# A nanobody against a Caldisphaera metallopeptidase

The binder covers a patch of helices and loops on a metallopeptidase from Caldisphaera sp., where hydrophobic side chains lie among polar and charged ones.

Target sequence: MIKYQKDIKLENLVRCVILSLNMDYIKQDNVFIIRSFNTKTKAVARIYSIPSAIRYVMKIEPIYVIEIISEKFDKLTYDEKVKVIIHELLHIPIGFTGGLRPHGDKVNERIVNKLFKKINLENCIY

Starting nanobody: DVQLQASGGGSVQAGGSLRLSCVASQNLDDFANQGWYRQVPGSQRERVALIMVDNIEYAGSVEGRFTISRDNAKNSIYLQMNNLKPEDSAVYYCRAAGYEEYWGQGTQVTVSS

Predicted structure:
């Protein structure tokens, strides 16, 4: 059975990455971070949004959920964990529209690695 | 410590074009992102265009009309603004940001109908 759990340290790390890269277009109160356990996936992380028709009917703002696959993610080094977080955040478009940028030109390992080289992780440790 | 100098503003008629320039005192590749923002008096500053590495995105109100570019050899970013509308009138600010953020002093763009 899949189990979901909040993790304040993981949430703080994600928030710190957003601030360190100055992704000021991300409405942080509308981004939720959860862990999952017992998932059957090859993914290390996933990101979800709510379709616009549903948001219209329910009268909710765009939101995003970042799911961290604990069994895969916890095996990673600290640097690899940060790169996974950068990767998932890159799916969030500048307009914060509730859409997702697809893999390809805008979400890929080259861009993740370049951002990782520019990040200052000093504040993320505290 | 890092200085950004914005220029290229002015007055044009609707449908016209302007090109904004922003020169930094150091290599822009040292920052996670660079962008152009604008502000009308009494309103919040609005993001117009953002470069994050090679990833470029625009506000919906300017997409297809504005183009951001970066020249790292000149420590500069540019905003080519075409088919200008009166609602594009604002003070335009360039920004370079990562761990710290730096802003240009602003350049006024005025579009008359």

All structures and outcomes here are computed predictions, not measurements. Numbering is sequential along each chain, not by an antibody scheme. Residues belong to the binder unless marked as the target's. Each step mutates the working design, the best so far, and is compared with it.

## The CDR contacts

Q: Met52 in CDR2 rests on target Met23 and Leu115, while Tyr99 in CDR3 meets target Ser20, Asn120 and Asn123. How does Met52→Phe + Tyr99→Phe change binding?

A: It sharply erodes predicted binding, leaving no reliable pose. Losing the tyrosine hydroxyl or stiffening position 52 could be responsible.

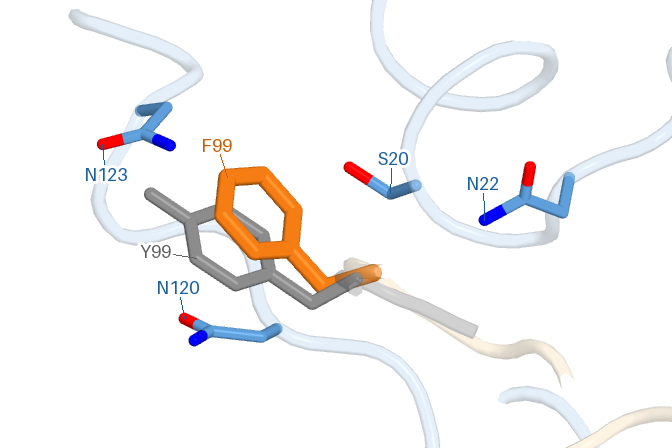
Tyr99→Phe near target Ser20, Asn120 and Asn123, with the old side chain gray, the new orange and target residues blue. Dashes in these pictures mark polar contacts in a single prediction; some don't hold up in repeat predictions, and the text doesn't count them.

Q: In CDR2, Asp54 forms a salt bridge with target Arg110, and Asn55 hydrogen-bonds to the backbone of target Lys106. Where does Asp54→Asn + Asn55→Lys stand?

A: Far behind the working design, with no dependable modelled placement. Adding net positive charge probably suits this basic patch poorly.

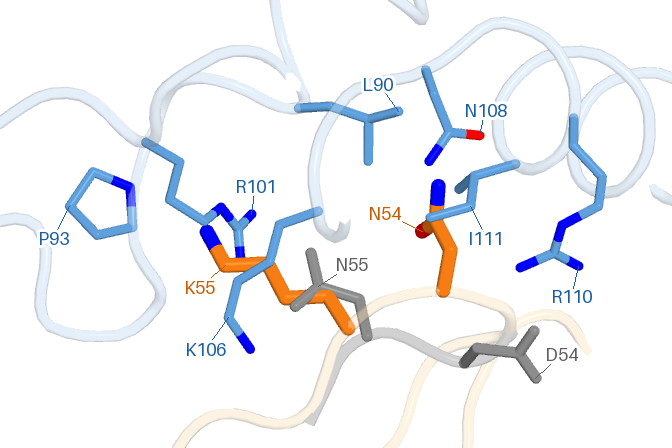
Asp54→Asn + Asn55→Lys overlaid on the earlier pose, near target Lys106 and Arg110.

Q: Asp29 (CDR1) pairs with target Lys118, Leu50 (CDR2) touches target Tyr25 and Ile94, Asn55 meets target Lys106, and Arg95 (CDR3) bonds to target Asn22 and Asp24. What does Asp29→Lys + Leu50→Phe + Asn55→Thr + Arg95→Gln do?

A: It severely impairs predicted binding. The pose becomes uncertain, plausibly because salt bridges are removed.

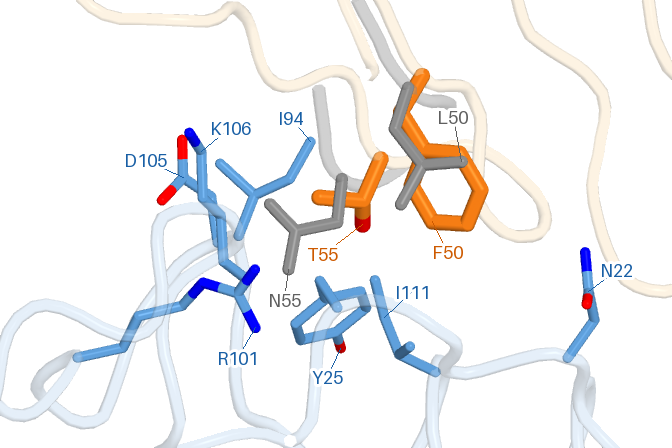
Leu50→Phe + Asn55→Thr near target Tyr25, Ile94 and Lys106.

Q: Leu50 and Met52 together cover target Met23, Tyr25, Ile94 and Leu115. How does Leu50→Trp + Met52→Ile change binding?

A: Expected binding erodes badly, and no clear arrangement emerges. A bulky ring beside a branched side chain may fit poorly.

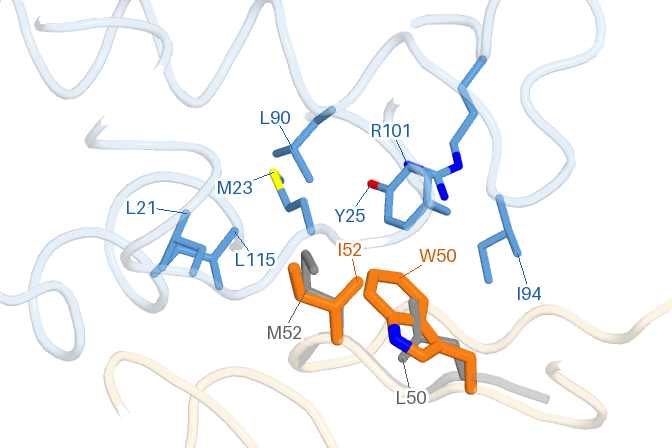
Leu50→Trp + Met52→Ile near target Met23, Tyr25 and Ile94.

Q: The backbones of Asp29 and Phe31 hydrogen-bond to target Lys118, which also pairs with the Asp29 side chain. Where does Asp29→Thr + Phe31→Asn stand?

A: Far behind, without a trustworthy predicted pose. The lost charge or a reshaped CDR1 might explain it.

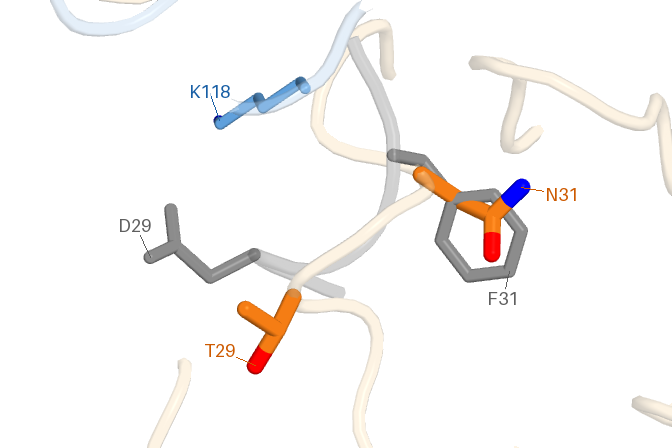
Asp29→Thr + Phe31→Asn overlaid on the earlier pose, beside target Lys118.

Q: Asp29 contacts target Lys118, and Asn55 contacts target Lys106. What does Asp29→Glu + Asn55→Asp do?

A: It greatly impairs computed binding and leaves the placement unsettled. Acids near lysines look reasonable, so the contacts do not explain this.

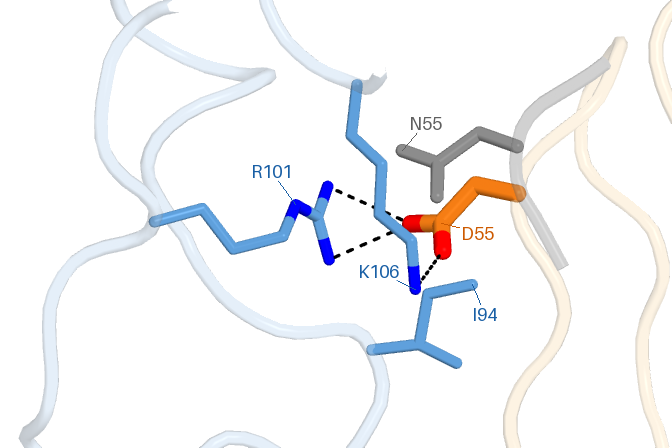
Asn55→Asp near target Arg101 and Lys106.

Q: Met52 touches target Met23 and Leu115, and Tyr99 lies against target Asn120. How does Met52→Tyr + Tyr99→Gly change binding?

A: Predicted binding erodes steeply, with no convincing pose. Glycine may loosen CDR3, but neither mutation is tested alone.

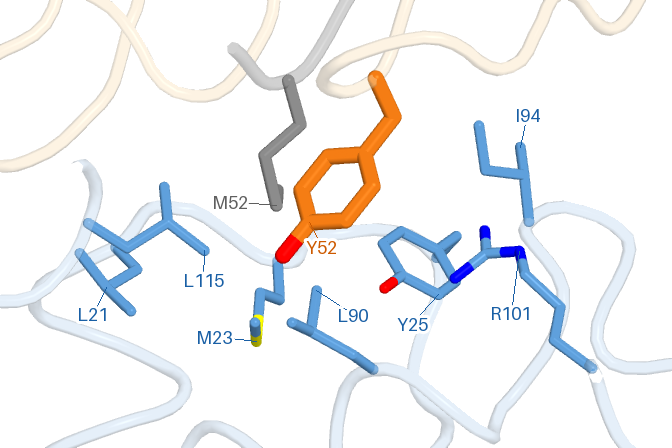
Met52→Tyr near target Leu21, Met23 and Leu115.

Q: Glu57 in CDR2 bonds to target Ile94 and Arg101, while Phe31, Asn55 and Tyr99 meet target Lys118, Lys106 and Asn120, respectively. Where does Phe31→Pro + Asn55→His + Glu57→Asp + Tyr99→Phe stand?

A: Far behind, and the modelled complex is doubtful. Proline could distort CDR1, though any of these mutations may contribute.

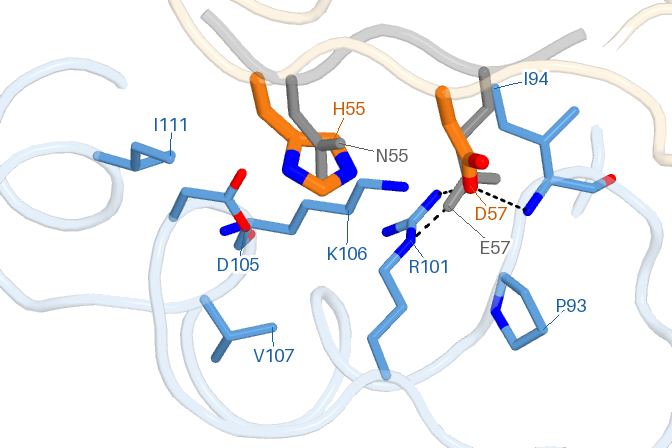
Asn55→His + Glu57→Asp near target Ile94, Arg101 and Lys106.

## CDR3 and its neighbours

Q: The Gly98 backbone hydrogen-bonds to target Asn22, while Glu100 has no lasting contact. What does Gly98→Tyr + Glu100→Gln do?

A: It strongly impairs predicted binding. Without a reliable pose, the contacts offer no explanation.

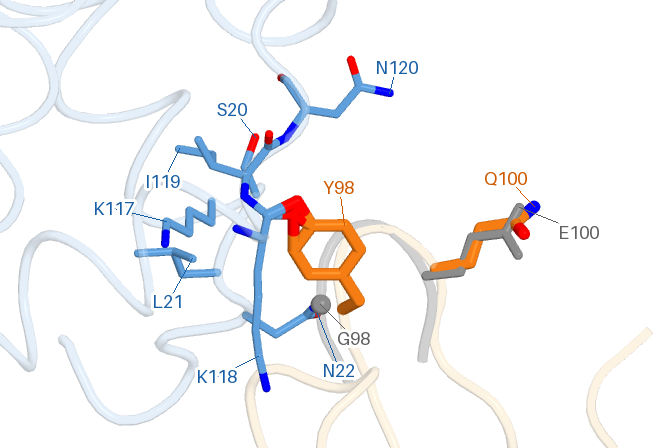
Gly98→Tyr + Glu100→Gln near target Leu21, Asn22 and Lys118.

Q: Met52 sits on target Met23 and Leu115, and Tyr99 on target Asn120. How does Met52→Arg + Tyr99→Thr change binding?

A: Expected binding erodes heavily, and the placement is unclear. Putting a charge among hydrophobic residues is one likely cost.

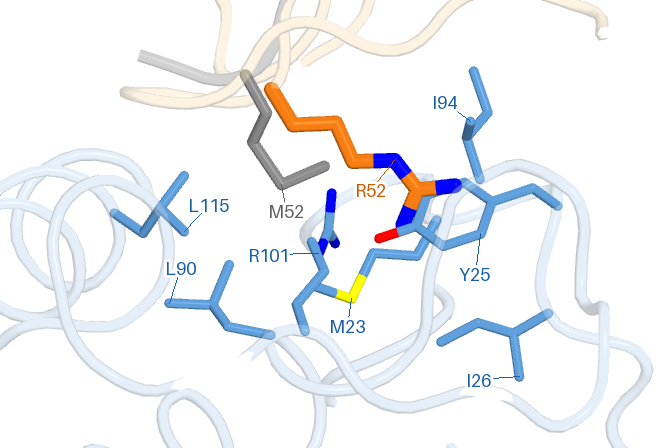
Met52→Arg overlaid on the earlier pose, near target Met23 and Leu115.

Q: Ala97 touches target Asn22, and Tyr99 hydrogen-bonds to target Ser20 and Asn123. Where does Ala97→Pro + Tyr99→Phe stand?

A: Far behind, with no settled predicted pose. Proline may strain the loop, or the hydroxyl may matter. The starting nanobody remains the working design.

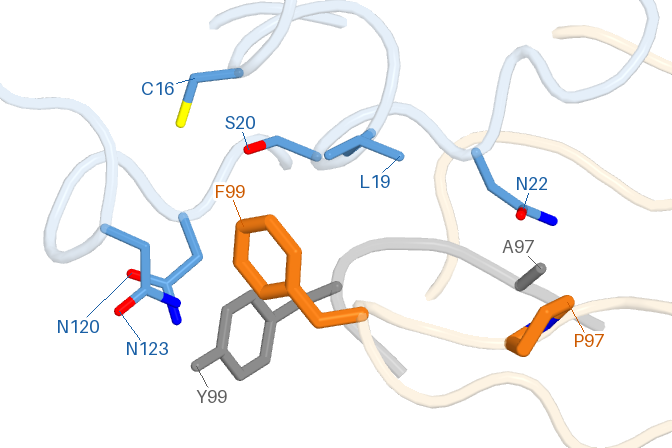
Ala97→Pro + Tyr99→Phe near target Ser20, Asn22 and Asn123.

Q: Asn55 hydrogen-bonds to the backbone of target Lys106, and Gly98 to target Asn22. What does Asn55→Phe + Gly98→Leu do?

A: It greatly enhances predicted binding, and both mutations enter the working design. Phe55 lies against target Leu90, Arg101 and Lys106, while Leu98 covers target Leu21 and Lys118. Asp54 and Glu57 gain salt bridges to target Lys114 and Lys106, respectively. Asp29 loses its bridge to target Lys118, and Tyr99 its bond to target Asn123. Burying leucines and the nonpolar stems of basic side chains probably helps, though neither mutation can be credited alone.

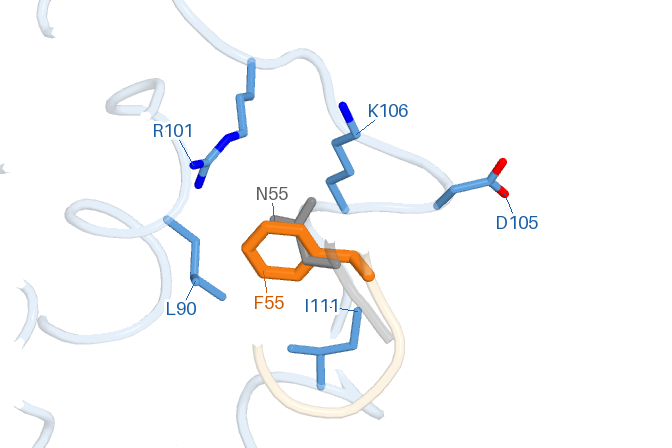
Asn55→Phe near target Leu90, Arg101 and Lys106.

## CDR2 and the basic helix

Q: Asp54 pairs with target Arg110 and Lys114, while Glu101 in CDR3 sits near the like-charged target Asp24. How does Asp54→Trp + Glu101→Phe change binding?

A: It sharply erodes computed binding, leaving no credible pose. Lost salt bridges may outweigh any relief from repulsion.

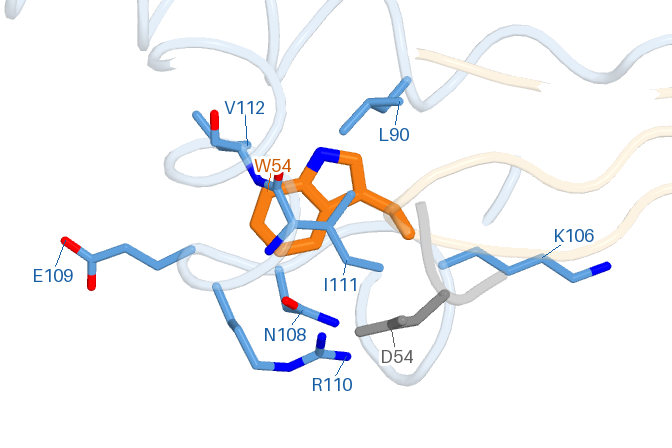
Asp54→Trp overlaid on the earlier pose, near target Arg110 and Ile111.

Q: Met52 touches target Met23, Phe55 touches target Leu90, and Asp54 and Arg95 pair with target Arg110 and Asp24, respectively. Where does Met52→Leu + Asp54→Val + Phe55→Leu + Arg95→Tyr stand?

A: Far behind, with an uncertain modelled placement. Removing charge pairs from both CDR2 and CDR3 is a plausible cause.

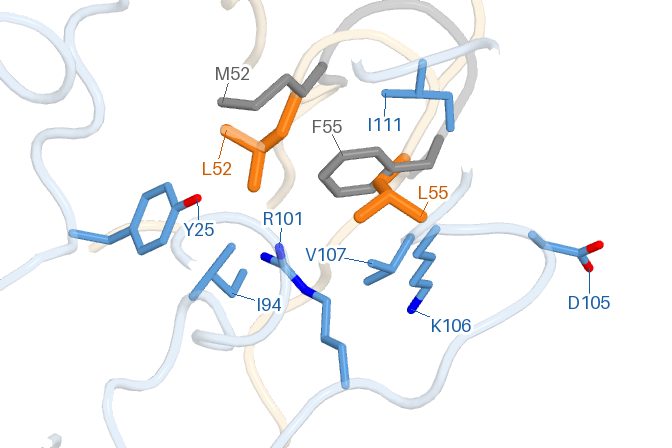
Met52→Leu + Phe55→Leu overlaid on the earlier pose, near target Tyr25, Ile94 and Lys106.

Q: Met52 touches target Met23 and Leu115, Val53 touches target Lys114 and Leu115, Glu57 pairs with target Arg101 and Lys106, and Tyr99 bonds to target Ser20, Asn22 and Asn120. What does Met52→Tyr + Val53→Glu + Glu57→Asp + Tyr99→Arg do?

A: It enhances predicted binding, and all four mutations are carried forward. Tyr52 spreads across target Leu21, Met23, Tyr25, Ile94 and Leu115 and hydrogen-bonds to the backbone of target Leu21. Glu53 lies along the helix, forming salt bridges with target Lys114 and Lys118. Asp57 retains only packing against target Ile94, and Arg99 against target Asn120. Asn33 gains a hydrogen bond to target Asp24 as framework Tyr37 loses its own.

The gains at 52 and 53 probably outweigh the losses. Tyr52 and Asp57 each appeared in unsuccessful steps, so a poor combination does not rule out its members.

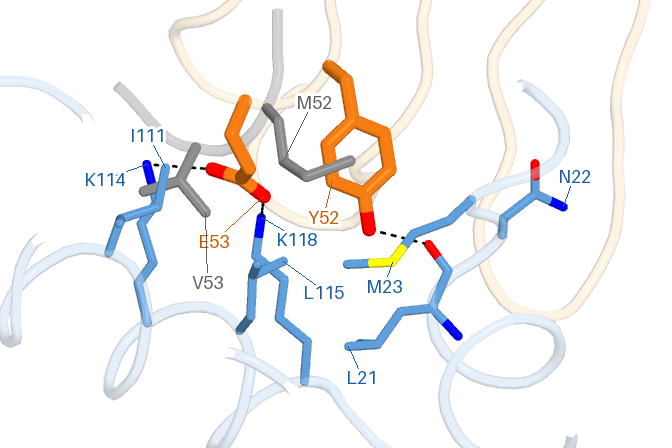
Met52→Tyr + Val53→Glu near target Leu21, Lys114 and Lys118.

## CDR1 and the rim

Q: Phe31 bonds to target Lys118, Leu50 and Asp57 touch target Ile94, and Arg99 meets target Asn120. How does Phe31→Trp + Leu50→Val + Asp57→Met + Arg99→Thr change binding?

A: Expected binding erodes severely, with no dependable pose. Valine may be too short for the hydrophobic patch, among other possible causes.

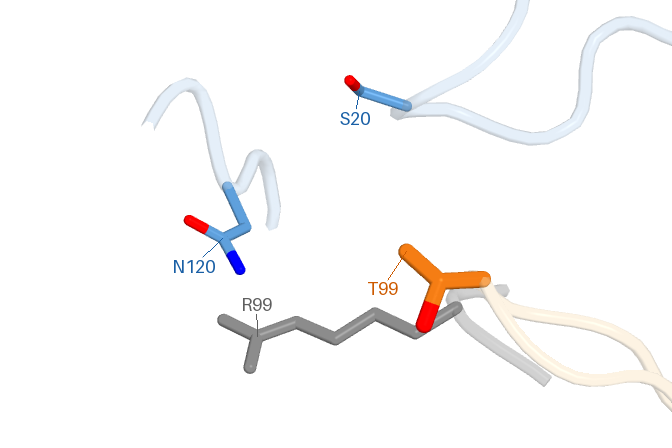
Arg99→Thr overlaid on the earlier pose, near target Ser20 and Asn120.

Q: Asn33 hydrogen-bonds to target Asn22 and Asp24, Asp54 grazes target Lys106 and Arg110, and Phe31 and Arg99 meet target Lys118 and Asn120, respectively. Where does Phe31→Val + Asn33→Ser + Asp54→Glu + Arg99→Gly stand?

A: Behind the working design in predicted binding. Glu54 pairs with target Arg110 and touches target Ile111, and the Gly99 backbone bonds to target Asn22. However, Val31 only brushes target Lys118, Ser33 scarcely reaches target Asn22, and Arg95 and Leu98 lose their bonds to that asparagine. The thinner polar network probably costs more than the new contacts provide.

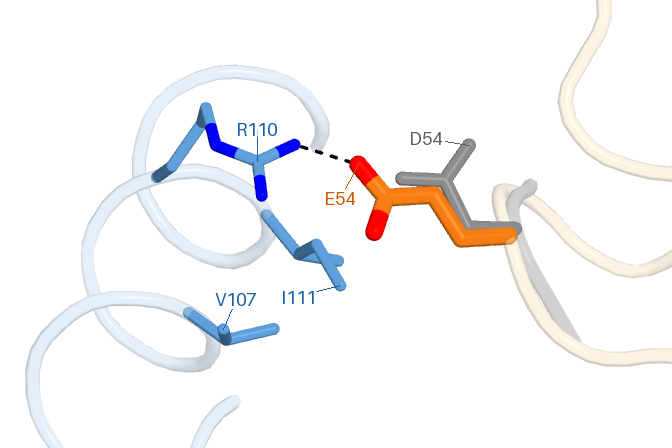
Asp54→Glu near target Arg110 and Ile111.

Q: Phe31 bonds to target Lys118, and Asn33 to target Asn22 and Asp24. Phe55 touches target Ile94, Arg101 and Lys106, and Leu98 covers target Leu21 and Lys118. What does Phe31→Tyr + Asn33→Gln + Phe55→Ile + Leu98→Phe do?

A: It greatly impairs predicted binding. Gln33 and Phe98 keep similar contacts, but Tyr31 only skims target Lys118, and Ile55 trades target Ile94 for target Ile111. Leu50 loses its packing against target Tyr25, as does Tyr52 against target Leu21 and Ile94. This looser centre may explain the drop, although Asp57 gains bonds to target Ile94 and Arg101.

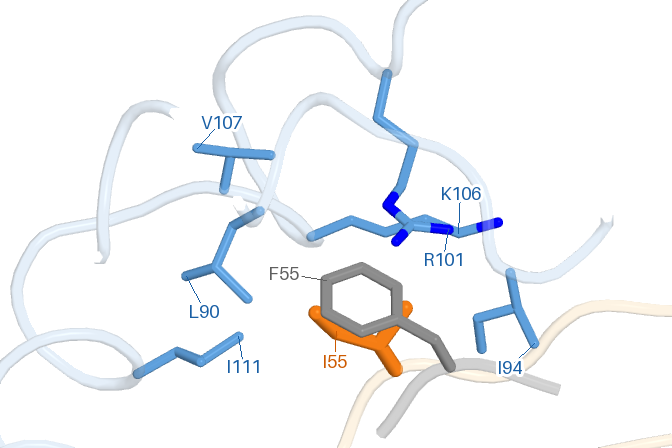
Phe55→Ile near target Arg101, Lys106 and Ile111.

## The whole interface

The best design carries Met52→Tyr + Val53→Glu + Asn55→Phe + Glu57→Asp + Gly98→Leu + Tyr99→Arg. It is predicted to bind far better than the start, with a confidently modelled interface.

Final sequence: DVQLQASGGGSVQAGGSLRLSCVASQNLDDFANQGWYRQVPGSQRERVALIYEDFIDYAGSVEGRFTISRDNAKNSIYLQMNNLKPEDSAVYYCRAALREEYWGQGTQVTVSS

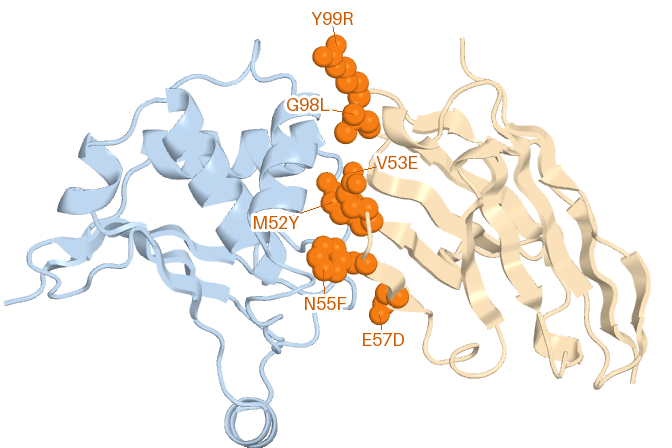
The final complex, with the target pale blue, the binder pale orange and side chains that differ from the start as orange spheres.

The predictions favor a hydrophobic centre: Leu50 and Tyr52 over the patch around target Tyr25 and Ile94, Phe55 against target Arg101 and Lys106, and Leu98 on target Leu21. Around it, they favor acids at 29 and 53 facing target Lys114 and Lys118, the Phe31 backbone bonded to target Lys118, and polar Asn33 and basic Arg95 engaging target Asn22 and Asp24.

They disfavor combinations that add positive charge at 29, 52 or 55, remove the acid at 54, resize Leu50, replace Phe31, Asn33 or Arg95, or put proline in the contacting loops. Because every step changes several residues, these preferences are inferred from combinations.